Designing a minibinder against the SMARCA5 SANT domain

How does a small protein grip exposed aromatic rings surrounded by charged side chains? It has to shield the rings from water while leaving nearby charges and backbone groups either solvated or paired. That was the problem posed by the SANT domain of human SMARCA5, or SWI/SNF-related matrix-associated actin-dependent regulator of chromatin subfamily A member 5.

The target sequence was: KGKNYTEEEDRFLICMLHKLGFDKENVYDELRQCIRNSPQFRFDWFLKSRTAMELQRRCNTLITL

The starting design, a helical minibinder of 93 residues, was: SSLLDQLRRFVDFGLRQIDGSRQAVEEFAEKSDDPADVAEYESLRREARRALRRAARRLRRAESLSDDLLAAVEALLAEAIAASDRHDELVDR

Backbone model:
Amino acid sequence: KGKNYTEEEDRFLICMLHKLGFDKENVYDELRQCIRNSPQFRFDWFLKSRTAMELQRRCNTLITL
Amino acid sequence: SSLLDQLRRFVDFGLRQIDGSRQAVEEFAEKSDDPADVAEYESLRREARRALRRAARRLRRAESLSDDLLAAVEALLAEAIAASDRHDELVDR
Repeated sequence: KGKNYTEEEDRFLICMLHKLGFDKENVYDELRQCIRNSPQFRFDWFLKSRTAMELQRRCNTLITL
Repeated sequence: SSLLDQLRRFVDFGLRQIDGSRQAVEEFAEKSDDPADVAEYESLRREARRALRRAARRLRRAESLSDDLLAAVEALLAEAIAASDRHDELVDR
């Protein structure tokens, strides 16, 4: 059963991953911190609760589409 | 103009986000072996939601943004932000 990301969340993830560098070492840990530092998602406890592995998995799915 | 309208939209957006985070509560309850941590997680969500609802109510009733209203909204936002920071700490444990 999949987790339900919104379009806004997906867009942020991909745009930020592109800015950070898709192949950067530990980039998904950095992405997680970017989420935590974003005023846009301050109250988005779903997105802020994603692990680096879950974020990697979601981003890989979005890139494949 | 429109600092009042900007505050209304900001608070309403935050409230929608916290209302939509029900899945996170369920996931935390499934992962945690400690009922006290689950209770704390739920309490933090209730605190943040209550503060945002109160701020939204104050902003909806207002015709203009007085200094007193701004201060009240800022205090309520500080409560919601503090709960969200505690949430982040709890998730990272």

Every structure here was predicted, and every binding outcome was computed from those structures rather than measured.

At the start, three binder helices gathered around the target's Phe43 and Trp45, with acidic side chains reaching toward nearby arginines and lysines. Each round made one substitution in the baseline, meaning the best binder so far.

Round 1. For the serine 84 to phenylalanine variant, binding was expected to be on par with the baseline's. On helix 3, serine had hydrogen-bonded to the target's Trp45, Lys48 and Arg42 backbone. Phenylalanine gave up those bonds and lay against Phe43, Trp45 and Lys48, so added packing may have offset the loss. Serine stayed.

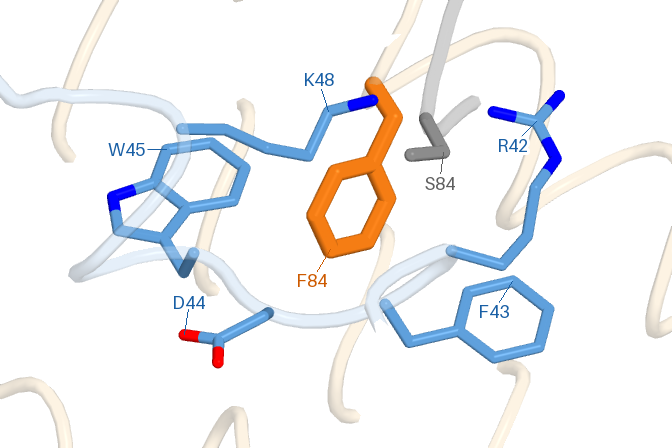
Serine 84 to phenylalanine, with the old side chain gray, the new one orange, and target residues including Phe43, Trp45 and Lys48 blue. Only one of the repeated predictions is pictured each time, with dashes for its possible hydrogen bonds; the text follows the consensus of the predictions, so the two can differ.

Round 2. Aspartate 92 to tryptophan was tried, and modelled binding dropped. This helix 3 aspartate had formed salt bridges with the target's Arg32 and Arg36. Tryptophan touched both, along with Gln33, but that contact apparently could not replace charge pairing. The substitution was set aside.

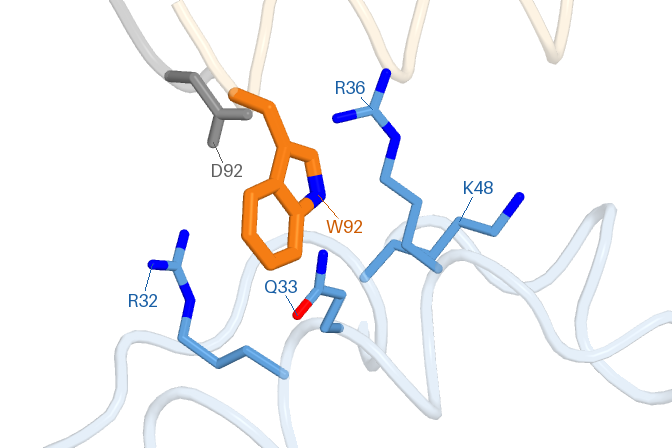
Aspartate 92 to tryptophan, beside the target's Arg32, Gln33 and Arg36.

Round 3. Carrying aspartate 88 to glutamate, the binder was essentially unchanged in predicted binding. The longer acid on helix 3 kept the salt bridge to the target's Lys48 and lost the one to Arg36, though it still touched that arginine. New contacts elsewhere, including a hydrogen bond from binder Tyr41 to target Ser49, may have compensated. The baseline stood.

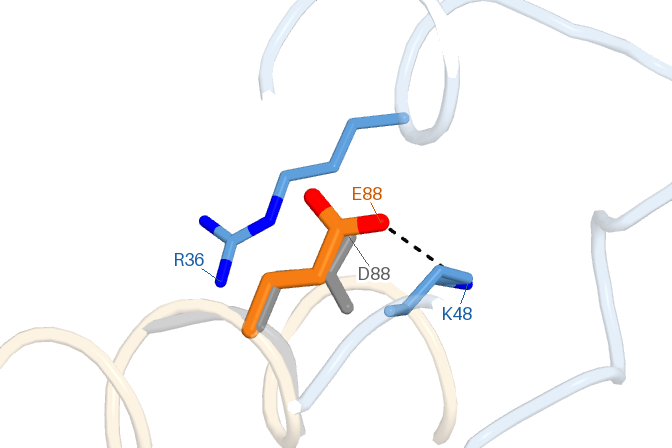
Aspartate 88 to glutamate, with the target's Arg36 and Lys48.

Round 4. The model suggested that arginine 45 to valine left affinity about where it was. Both side chains reached from helix 2 to the target's Trp45. The binder's Ala48 and Ser84 gained packing against that residue while Ser84 lost its hydrogen bond to it, plausibly an even trade. Valine was not kept.

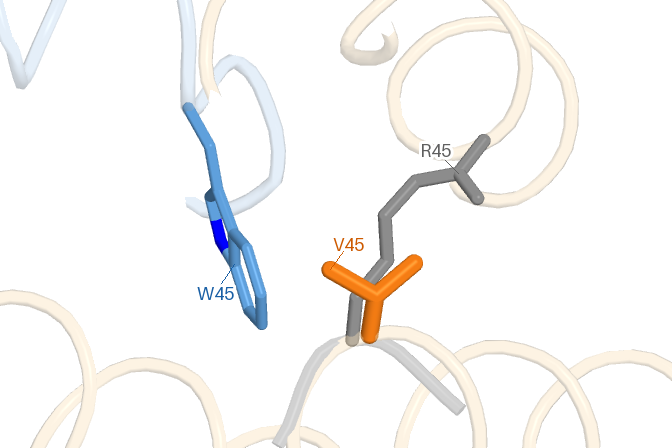
Arginine 45 to valine, next to the target's Trp45.

Round 5. Under arginine 45 to phenylalanine, the interface was predicted to become stronger. Like arginine, phenylalanine rested against the target's Trp45, and a backbone hydrogen bond appeared between binder Ile18 and target Phe43. Since valine had brought no gain, removing the charge seemed insufficient, and a broad aromatic ring probably suited the tryptophan better. This design became the baseline.

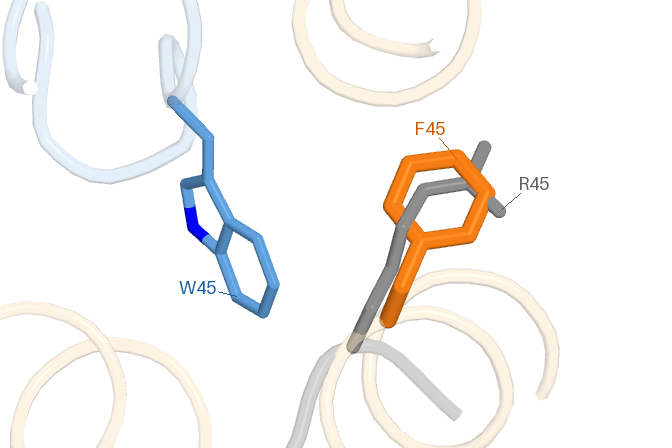
Arginine 45 to phenylalanine, next to the target's Trp45.

Round 6. With alanine 48 to phenylalanine, expected binding was much the same as the new baseline's. This helix 2 position had touched only the target's Trp45 and now reached Phe43 too. However, binder Ile18 lost its backbone bond to Phe43 and its contact with Trp45, perhaps cancelling the benefit. Alanine remained.

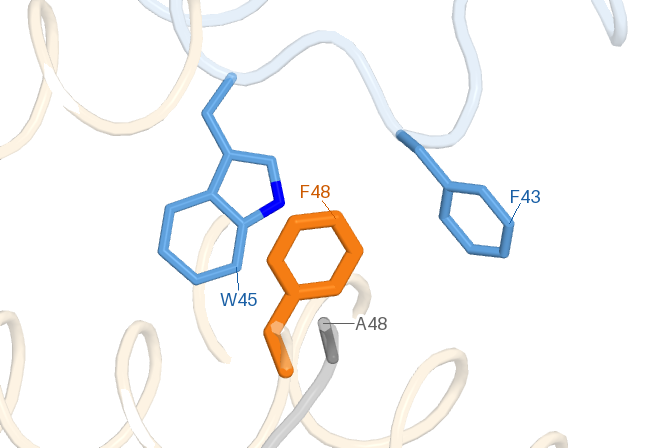
Alanine 48 to phenylalanine, with the target's Phe43 and Trp45.

Round 7. Next came serine 21 to tyrosine, and computed binding fell sharply. From helix 1, serine had nestled against the target's Trp45 and Phe46 and hydrogen-bonded to their backbone. Tyrosine only grazed Trp45. Its hydroxyl, at the far end of a ring, presumably could not stand in for serine's, and it was discarded.

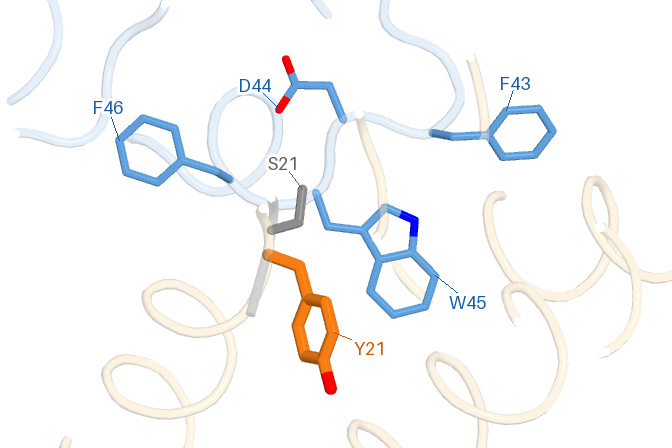
Serine 21 to tyrosine, alongside target residues Phe43 through Phe46.

Round 8. With histidine 87 to tyrosine, the binder's predicted binding was impaired. On helix 3, both rings contacted the target's Trp45 and Lys48, but tyrosine exchanged a hydrogen bond to Ser49 for one to the Trp45 backbone. Losing the Ser49 bond, or some packing elsewhere, may have been the cost. The baseline was retained.

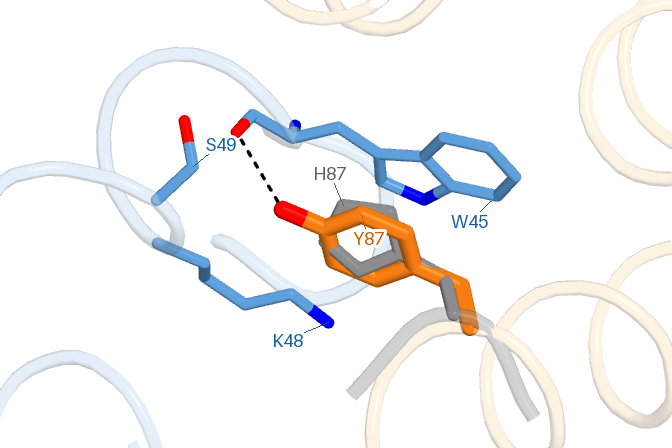
Histidine 87 to tyrosine, near the target's Trp45, Lys48 and Ser49.

Round 9. The model put affinity after glutamine 17 to aspartate slightly higher than before. This helix 1 residue still touched the target's Phe43 and Asp44, but it lost a hydrogen bond to the Gln40 backbone and brought a negative charge close to Asp44. Those contacts did not explain the small gain. Asp17 joined Phe45 in the baseline.

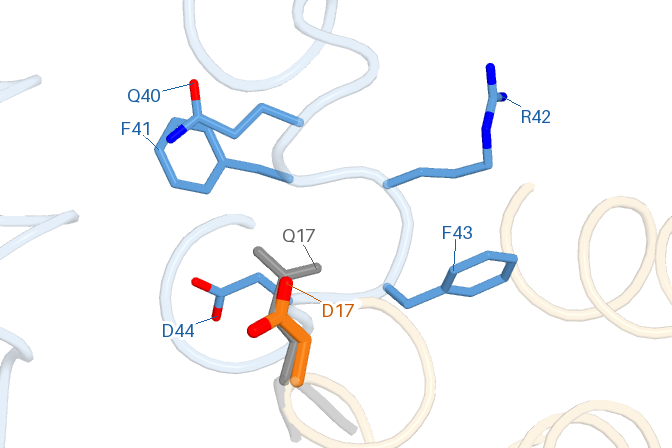
Glutamine 17 to aspartate, alongside target residues Gln40 through Asp44.

Round 10. Under alanine 80 to isoleucine, the modelled interface became weaker. Either residue met the target's Phe43 from helix 3, but with isoleucine, binder Ile18 lost its backbone bond and binder Ser84 lost its packing against the target's Phe43 and Trp45. The branched side chain may have wedged the surfaces apart, and alanine stayed.

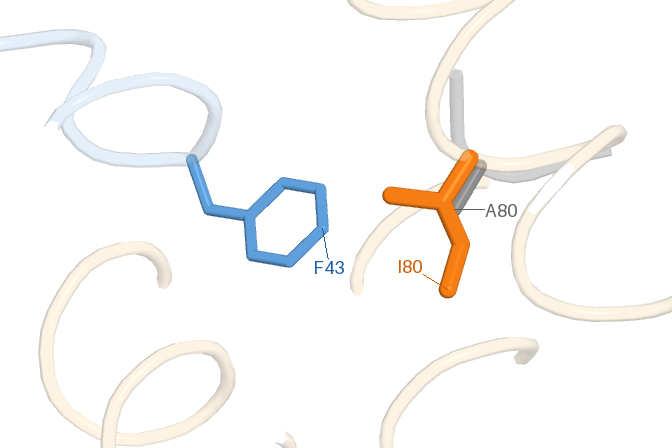
Alanine 80 to isoleucine, beside the target's Phe43.

Round 11. For the serine 21 to leucine variant, binding was expected to be far weaker than the baseline's. Leucine touched the target's Lys1, Asp44, Trp45 and Phe46, but had no hydroxyl to continue serine's hydrogen bonds to the backbone. Wider contact seemed a poor exchange for that close polar fit, so leucine was dropped.

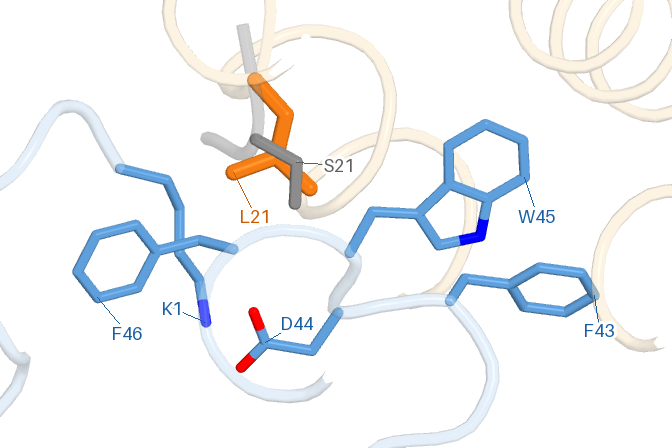
Serine 21 to leucine, with the target's Lys1 and Phe43 through Phe46.

Round 12. Histidine 87 to arginine was tried, and binding rose in the model. Arginine preserved the contacts with the target's Trp45 and Lys48 and, unlike tyrosine, the hydrogen bond to Ser49. Binder Ser84 also regained its hydrogen bond to Trp45. A flexible donor may have fitted well enough to outweigh the nearby positive charge of Lys48. Arg87 was carried forward.

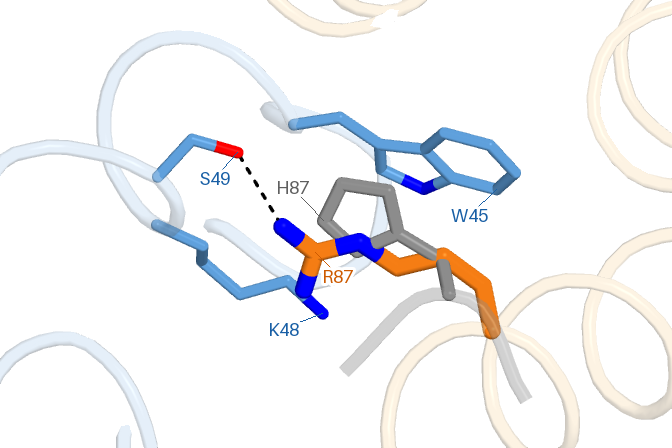
Histidine 87 to arginine, near the target's Trp45, Lys48 and Ser49.

Round 13. Carrying glycine 14 to tyrosine, the binder was predicted to bind less well than the baseline. Glycine, on helix 1, had only brushed the target's Phe43. Tyrosine instead met the target's Ser49, with the binder docked differently, which suggested that the original arrangement had no room for the ring. Glycine was kept.

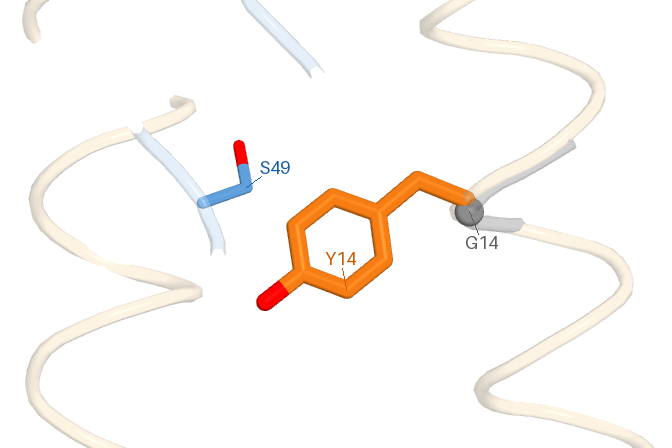
Glycine 14 to tyrosine, with the old binder laid onto the new pose and the target's Ser49 drawn.

Round 14. The model indicated that alanine 80 to leucine left affinity far lower than before. Alanine had sat against the target's Phe43, whereas the leucine variant could not be placed reliably on the target, leaving no new contacts to interpret. Together with isoleucine, it hinted at a tight space at position 80. The baseline did not change.

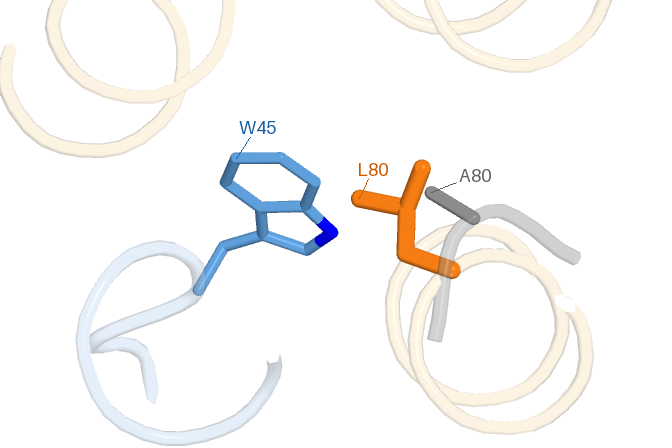
Alanine 80 to leucine, with the old binder laid onto the new pose and the target's Trp45 drawn.

Round 15. Under serine 21 to phenylalanine, the predicted interface became much weaker. The ring contacted the target's Phe43 and Trp45, but serine's bonds to the Trp45 and Phe46 backbone disappeared, as did a salt bridge from binder Arg16 to target Glu8. As with tyrosine and leucine, added bulk and lost hydrogen bonds were the likely causes. Serine remained.

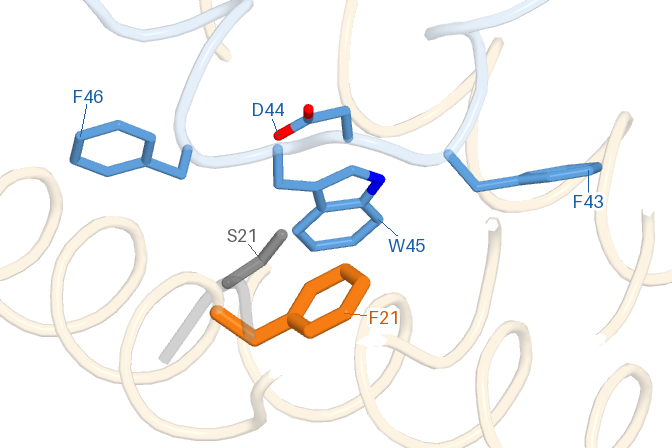
Serine 21 to phenylalanine, alongside target residues Phe43 through Phe46.

Round 16. For leucine 52 to tryptophan, expected binding was about level with the baseline's. Leucine, on helix 2, had leaned on the target's Phe43. Tryptophan made no consistent target contact, and the binder took up a different pose. The contacts did not account for the even result, and the substitution was not adopted.

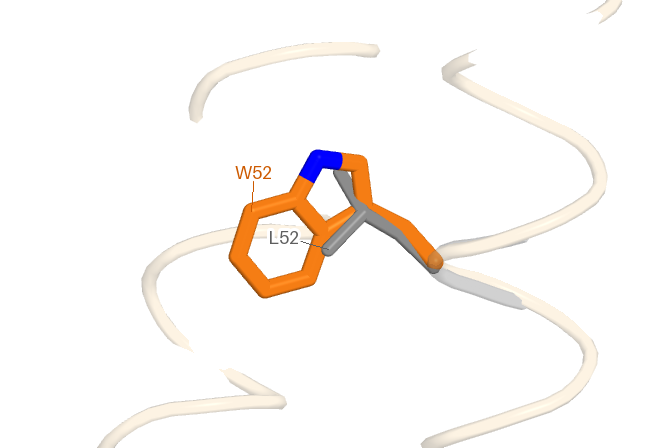
Leucine 52 to tryptophan, with the old binder laid onto the new pose and no target residue close enough to draw.

The best design overall came from round 12 and combined arginine 45 to phenylalanine, glutamine 17 to aspartate and histidine 87 to arginine. Its predicted binding was far better than the starting design's, although confidence in its modelled interface was only moderate.

Its sequence was: SSLLDQLRRFVDFGLRDIDGSRQAVEEFAEKSDDPADVAEYESLFREARRALRRAARRLRRAESLSDDLLAAVEALLAEAIAASDRRDELVDR

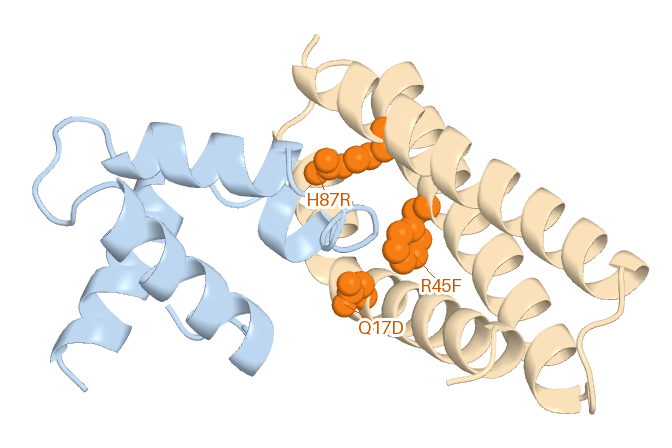
The whole final complex, with the target pale blue, the binder pale orange, and the side chains that differ from the start as orange spheres.

So what did this target want from a binder? The predictions favored a close-fitting cover over its Phe43 and Trp45. Binder Ile18, Ala24, Tyr41 and Phe45 surrounded the tryptophan, with an aromatic ring preferred to arginine or valine at position 45. Binder Leu52 and Ala80 met the phenylalanine, as did Asp17, whose slight advantage remained unexplained.

Within that cover, the predictions favored small residues where the chains seemed to approach most closely: serine at binder position 21, hydrogen-bonded to the target backbone, alanine at 80 and, on the evidence of one substitution, glycine at 14. Around it, they favored arginine at 87, bonded to the target's Ser49, and aspartate at 92, paired with the target's Arg36. Either acid served at 88, opposite the target's Lys48.

The changes to avoid, by these predictions, were bulky side chains at binder positions 14, 21 and 80, tyrosine at 87, and trading the acid at 92 for a large ring. Extra aromatic bulk at 48, 52 or 84 brought no computed gain.